# Nanobody design against a DUF4404 family protein

The target was a DUF4404 family protein from the Bacteroidota/Chlorobiota group, possibly a single domain of it. The site was mostly helical, with a patch of small and nonpolar side chains bordered by charged ones. All structures and binding effects described here were predicted computationally, and none was measured.

Target sequence: MKNTLQEIKDKLTLENAINEDKKRELLALLEELEGEMGIAGSGDEMRNISSQVKRSTEEVIKEEKDPDLIEKVLGDLKDSVTEFEVSHPKLFEKVNNISAMLASMGI

Starting nanobody (VHH): QVQLVESGGGLVQAGGSLRLSCAASGSIAGALYLGWYRQAPGKQRELVAAILNTGFTNYADSVKGRFTLSRDNAKNTVYLQMNSLKPEDTAVYYCNVYLDGFYWGQGTQVTVSS

The predicted pose of the binder on its target:
Amino acid sequence: MKNTLQEIKDKLTLENAINEDKKRELLALLEELEGEMGIAGSGDEMRNISSQVKRSTEEVIKEEKDPDLIEKVLGDLKDSVTEFEVSHPKLFEKVNNISAMLASMGI
Amino acid sequence: QVQLVESGGGLVQAGGSLRLSCAASGSIAGALYLGWYRQAPGKQRELVAAILNTGFTNYADSVKGRFTLSRDNAKNTVYLQMNSLKPEDTAVYYCNVYLDGFYWGQGTQVTVSS
Repeated sequence: MKNTLQEIKDKLTLENAINEDKKRELLALLEELEGEMGIAGSGDEMRNISSQVKRSTEEVIKEEKDPDLIEKVLGDLKDSVTEFEVSHPKLFEKVNNISAMLASMGI
Repeated sequence: QVQLVESGGGLVQAGGSLRLSCAASGSIAGALYLGWYRQAPGKQRELVAAILNTGFTNYADSVKGRFTLSRDNAKNTVYLQMNSLKPEDTAVYYCNVYLDGFYWGQGTQVTVSS
């Protein structure tokens, strides 16, 4: 079964409307997160983080964006990793990097 | 809480230049991104330029090559150098910082006459 991060990476790869530099940067950030999540293992928390990354990315790549919804889903994404700041600082960092990129694209 | 104050807007003829400044009341060193947005009458707010915590710079396609974003961390200030201005650049320009949430300035009017 394809994992959630791979699903959004595949969707992003096929997206033609996004500037190529932005697409490349976001794909690179997703690759980095995927690597850190492989180290962290599996579980409900990791599935929730992946789900929130997918949800946030999907809202940002829409042709007609909803900035208020995007701020909300980015808040949910940050909430999903807040408890891991101390225990998994690299995971926290990679999620923050993705959040910054998505915010700049959709806010 | 961080307060943002924009300055440097004004009236300029097409082809001219302006430099916008955004002064922050507190540290912006930990920001996820720092940037500028603009909103023209009757239009939705759009990104102009942002510098991300990763170092990536995100510019709107319509301003690439004409606008340059920079920062001075010692002064807690973000700048937008706007060159080769066009009437379609007319808008209120807002400074935006992403820290623990989103912080917005009051905006500064930029008007480009033909």

Numbering is sequential along each chain and follows no antibody scheme. Initially, the binder's CDR2 met target K22, E25, N97, A100, M101 and S104. CDR1 lay against target N96, A100, A103 and S104, and CDR3 against E71, S99, A100, A103 and I107. Framework Y37 and W104 also touched target I107. All replacements were made in the binder.

Trial 1. N58R, in CDR2, ranked far worse than the starting design. Binder N58 had formed hydrogen bonds with target K22 and S104. Arginine lay against K22 and M101 but made neither bond, and it brought a positive charge near the lysine. Lost bonds and charge repulsion probably both contributed.

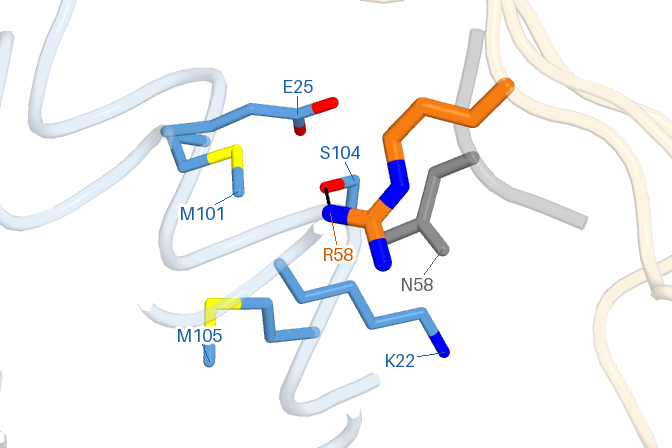
N58R near target K22, M101 and S104, with the old side chain in gray, the new one in orange and target residues in blue. Here and below, any dashes link polar atoms that lie close in one sampled model; the description keeps to bonds found in a majority of the models.

Trial 2. T54N/Y98L, in CDR2 and CDR3, scored below the starting design. Binder T54 had rested against target N97, and Y98 had covered S99, A100 and A103. Both new side chains only grazed the target, and neighboring binder N53 lost its hydrogen bond to N97. New polar contacts from the framework evidently did not compensate, and the two replacements could not be judged separately.

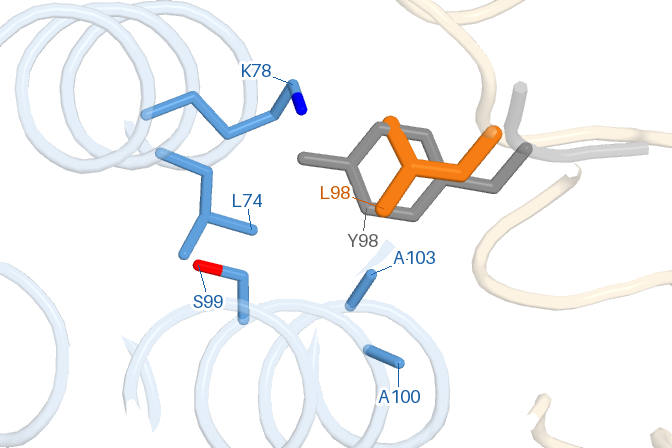
Y98L with target S99, A100 and A103.

Trial 3. Y33W/F102R, in CDR1 and CDR3, was expected to reduce affinity sharply. The variant could not be placed reliably on the target. Binder Y33 had contacted target A103 and S104, and F102 had contacted E71, A103 and I107. A larger ring may have crowded the helix, or a charged side chain may have suited the nonpolar A103 and I107 poorly.

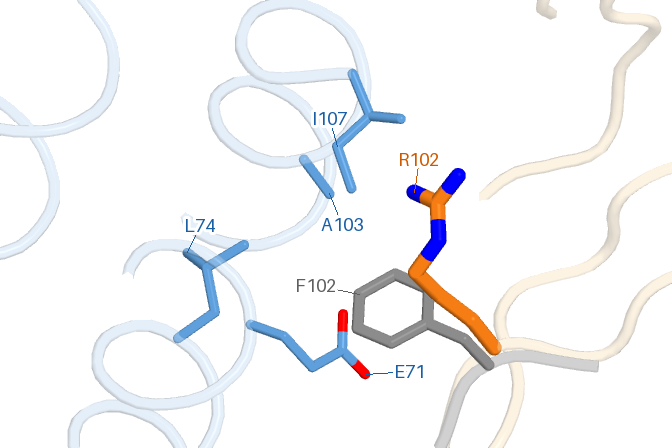
F102R with target E71, A103 and I107.

Trial 4. N58A/Y59V, both in CDR2, ranked worse than the starting design. Alanine cannot form side-chain hydrogen bonds, so the links from binder position 58 to target K22 and S104 disappeared, leaving a faint contact with K22. Neither residue at position 59 touched the target consistently. The lost bonds were the likelier cause, although an indirect effect of valine remained possible.

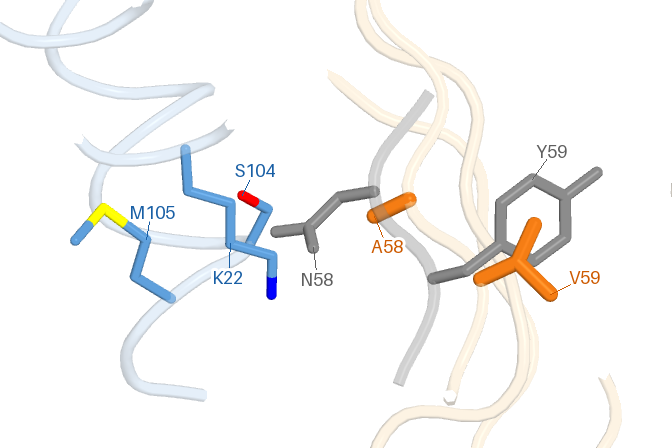
N58A/Y59V near target K22, S104 and M105.

Trial 5. Y59R/Y98W, in CDR2 and CDR3, scored above the starting design and became the best design so far. Tryptophan kept the tyrosine's contacts with target S99, A100 and A103, and its larger ring also reached L74 and K78. Binder R59 brushed target K22, while binder L32 gained contact with K78 and N58 bonded to the backbone of S104. The gain could not be assigned to either replacement alone.

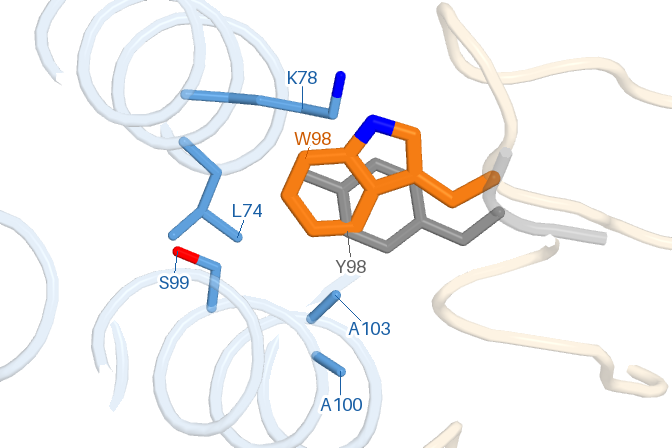
Y98W with target L74, K78, S99, A100 and A103.

Trial 6. Y33N/F102I was expected to enhance affinity, and both replacements were carried forward. In CDR1, binder Y33 had lain against target S104, whereas the smaller asparagine formed a hydrogen bond to the backbone of A100. In CDR3, isoleucine retained contact with target E71 and I107 but no longer reached A103. A better fit at position 33 was a plausible explanation, though this pair did not establish it.

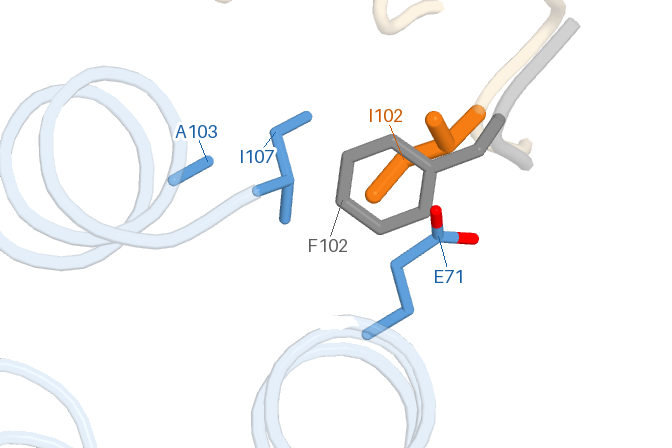
F102I with target E71, A103 and I107.

Trial 7. N58T/N96W, in CDR2 and CDR3, fell far below the best design so far. No dependable binding geometry was obtained. The shorter, branched threonine may have been unable to reproduce the bonds from binder N58 to target K22 and S104. Binder N96 had only skimmed target I107, and a tryptophan there may have been too large to accommodate.

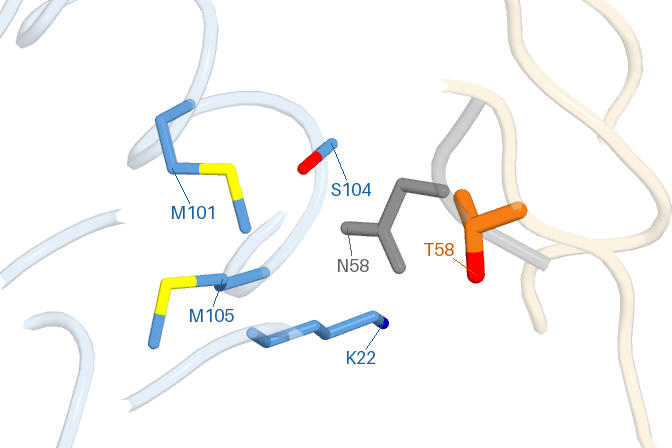
N58T with target K22, M101 and S104.

Trial 8. N33A, in CDR1, left the ranking essentially unchanged, and N33 was retained. Alanine gave up the hydrogen bond to the backbone of target A100 and touched that residue only lightly. The bond therefore seemed dispensable, suggesting that small size mattered more than polarity at this position.

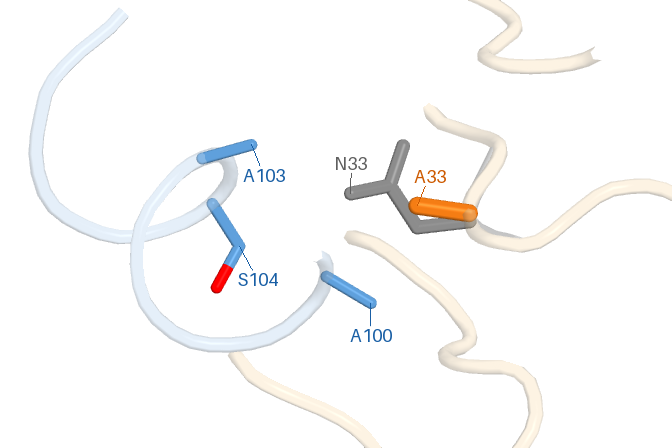
N33A beside target A100, A103 and S104.

Trial 9. F56P/W98L, in CDR2 and CDR3, was expected to hurt binding severely. The predicted complex was too uncertain for contacts to be read. Binder F56 had lain across target E25 and M101, and W98 had stretched from target L74 and K78 to A103. Both aromatic rings were removed at once, and proline may also have distorted the CDR2 backbone.

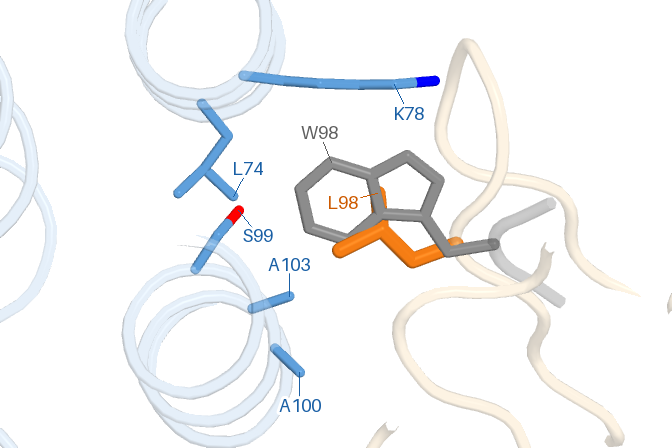
W98L with target L74, K78, S99, A100 and A103.

Trial 10. T54Y/N58Q, both in CDR2, ranked far worse than the best design so far. Tyrosine kept the threonine's contact with target N97, reached L29 and formed a hydrogen bond with E25. Glutamine, one carbon longer than asparagine, still bonded to target S104 and touched M101 but lost K22. That loss or the added bulk at position 54 may have outweighed the new contacts.

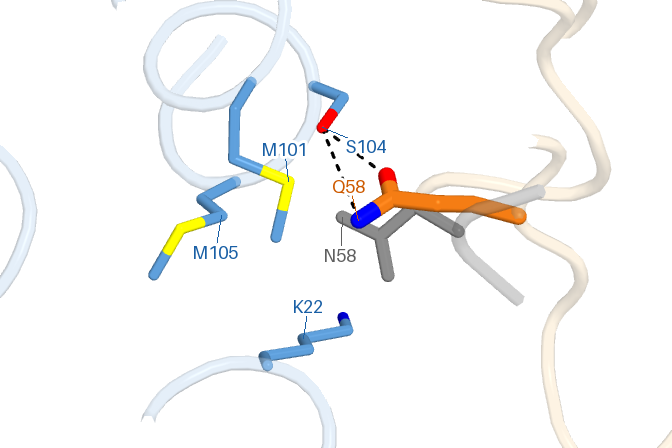
N58Q with target K22, M101 and S104.

Trial 11. W98L alone scored about level with the best design so far, which kept W98. Leucine retained only target A100 from the tryptophan's broad footprint. Meanwhile, binder N33 settled against A100 and framework Y37 bonded to the backbone of target A103, which may have compensated. The large ring was thus not essential in this background, pointing to F56P as the main liability in trial 9.

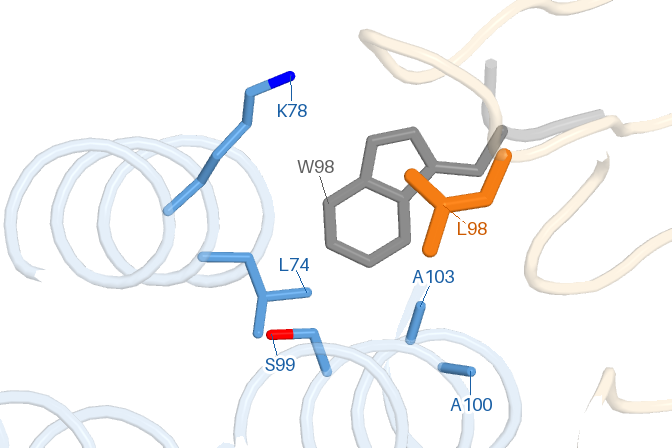
W98L near target L74, K78, A100 and A103.

Trial 12. L32Y/L99F, in CDR1 and CDR3, was expected to reduce affinity. Binder L32 had touched target K78 and N96, whereas tyrosine kept only N96. Binder L99 had grazed K78, and with phenylalanine the backbone at that position formed a hydrogen bond to it. Binder Y37 and T54 also gained hydrogen bonds, so the contacts did not readily explain the decline.

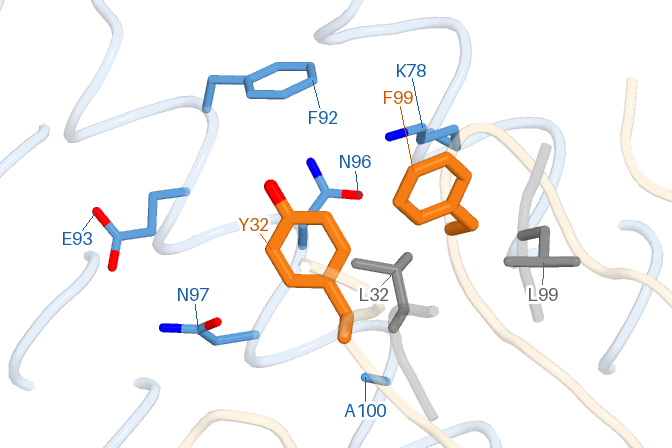
L32Y/L99F near target K78, N96 and A100.

Trial 13. L52E/F56I, both in CDR2, scored far below the best design so far. The binder's placement became uncertain. Binder L52 had covered target A100 and M101, a nonpolar surface on which burying a glutamate would probably be costly. Isoleucine also removed the flat ring that had spanned target E25 and M101, so either replacement could have been responsible.

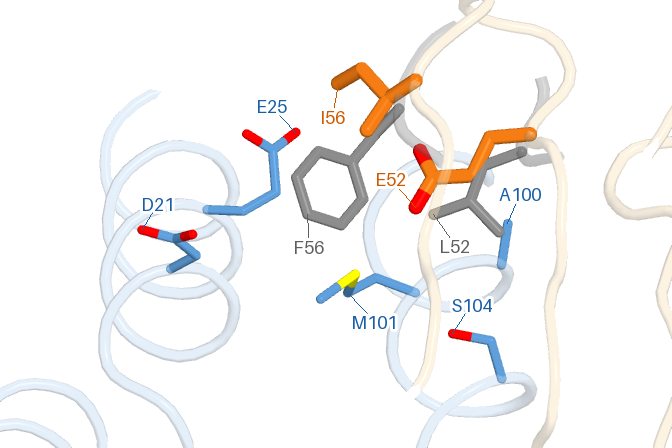
L52E/F56I laid onto the earlier design's pose, with target E25, A100 and M101.

Trial 14. F56D, in CDR2, was expected to hurt binding greatly. Aspartate lost the phenylalanine's packing against target E25 and M101 and put a negative charge near the acidic E25. Repulsion probably added to the cost, but the poor results with proline and isoleucine, although both came in pairs, suggested that the ring itself mattered.

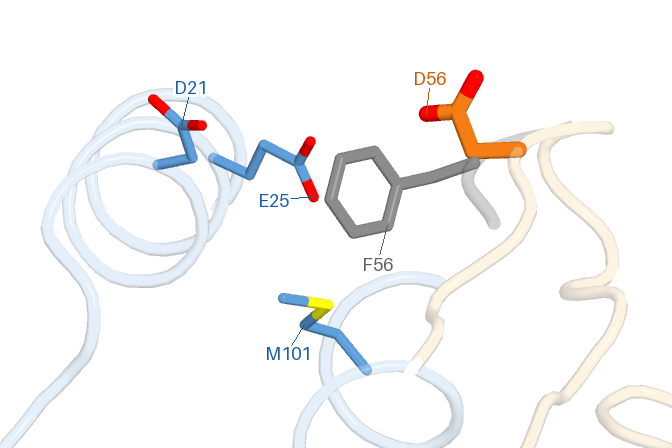
F56D with target D21, E25 and M101.

Trial 15. I102F, in CDR3, ranked better and became the best design so far. The restored phenylalanine regained target A103 while keeping E71 and I107, probably because a ring covers this surface more fully than isoleucine. The backbone of binder R59 also gained a hydrogen bond to target K22. This design differed from that of trial 5 only by Y33N, which identified Y33N as the helpful replacement in trial 6.

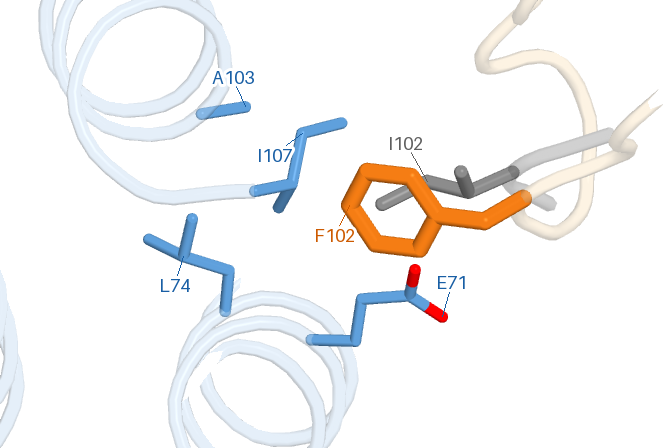
I102F with target E71, L74, A103 and I107.

Trial 16. N33Y/T54I, in CDR1 and CDR2, was expected to reduce affinity substantially. Tyrosine exchanged the hydrogen bond to the backbone of target A100 for contact with A103 and S104, and isoleucine extended from target N97 to E25 and L29. Binder R59 and D61 lost their bonds to target K22 and N19, respectively. The bulkier side chains may have shifted the binder, in keeping with the earlier preference for a small residue at position 33.

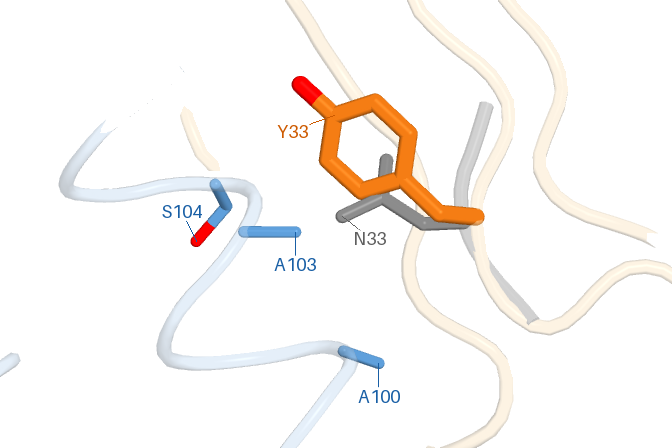
N33Y with target A100, A103 and S104.

Trial 17. N96L, in the binder's CDR3, scored below the best design so far. Leucine sat firmly against target I107, which asparagine had only skimmed, but binder R59 lost its backbone bond to target K22. A local gain in nonpolar contact may have come at the expense of the fit elsewhere.

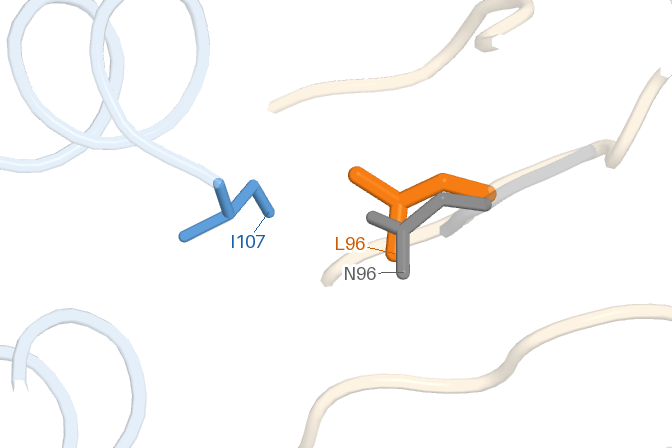
N96L beside target I107.

The best design overall was that of trial 15, which carried Y33N/Y59R/Y98W. It ranked far better than the starting design, and its interface was predicted with confidence.

Final sequence: QVQLVESGGGLVQAGGSLRLSCAASGSIAGALNLGWYRQAPGKQRELVAAILNTGFTNRADSVKGRFTLSRDNAKNTVYLQMNSLKPEDTAVYYCNVWLDGFYWGQGTQVTVSS

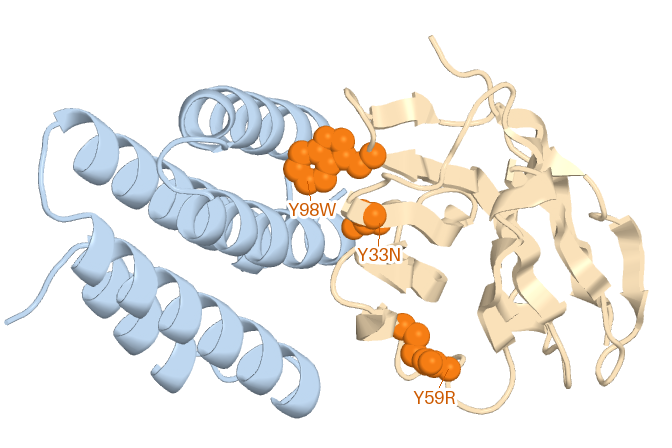
The final complex, with the target in pale blue, the binder in pale orange and side chains that differ from the start as orange spheres.

The predictions favored nonpolar cover for the target surface from A100 to I107. Binder L52 lay on A100 and M101, F56 on E25 and M101, and F102 on E71, A103 and I107, with framework Y37 and W104 also meeting I107. Single replacements supported the aromatic rings at positions 56 and 102. W98 gave broad coverage, although leucine was tolerated there and the contributions of W98 and R59 were never separated.

Compact side chains were favored nearby. Binder position 33, facing target A100, did best with asparagine or alanine. N58 bridged target K22 and S104, and every variant that replaced it ranked worse, as did every variant that replaced T54 beside target N97, though most of these carried a second replacement.

The predictions argued against positive charge at binder position 58 near target K22, negative charge at position 56 near target E25, and added bulk at position 33. Glutamate at position 52 and larger side chains at positions 54 and 96 also appeared unfavorable. Extra contacts alone were a poor guide, and the favored design kept its nonpolar core together with the hydrogen bonds from CDR2 to target K22, N97 and S104.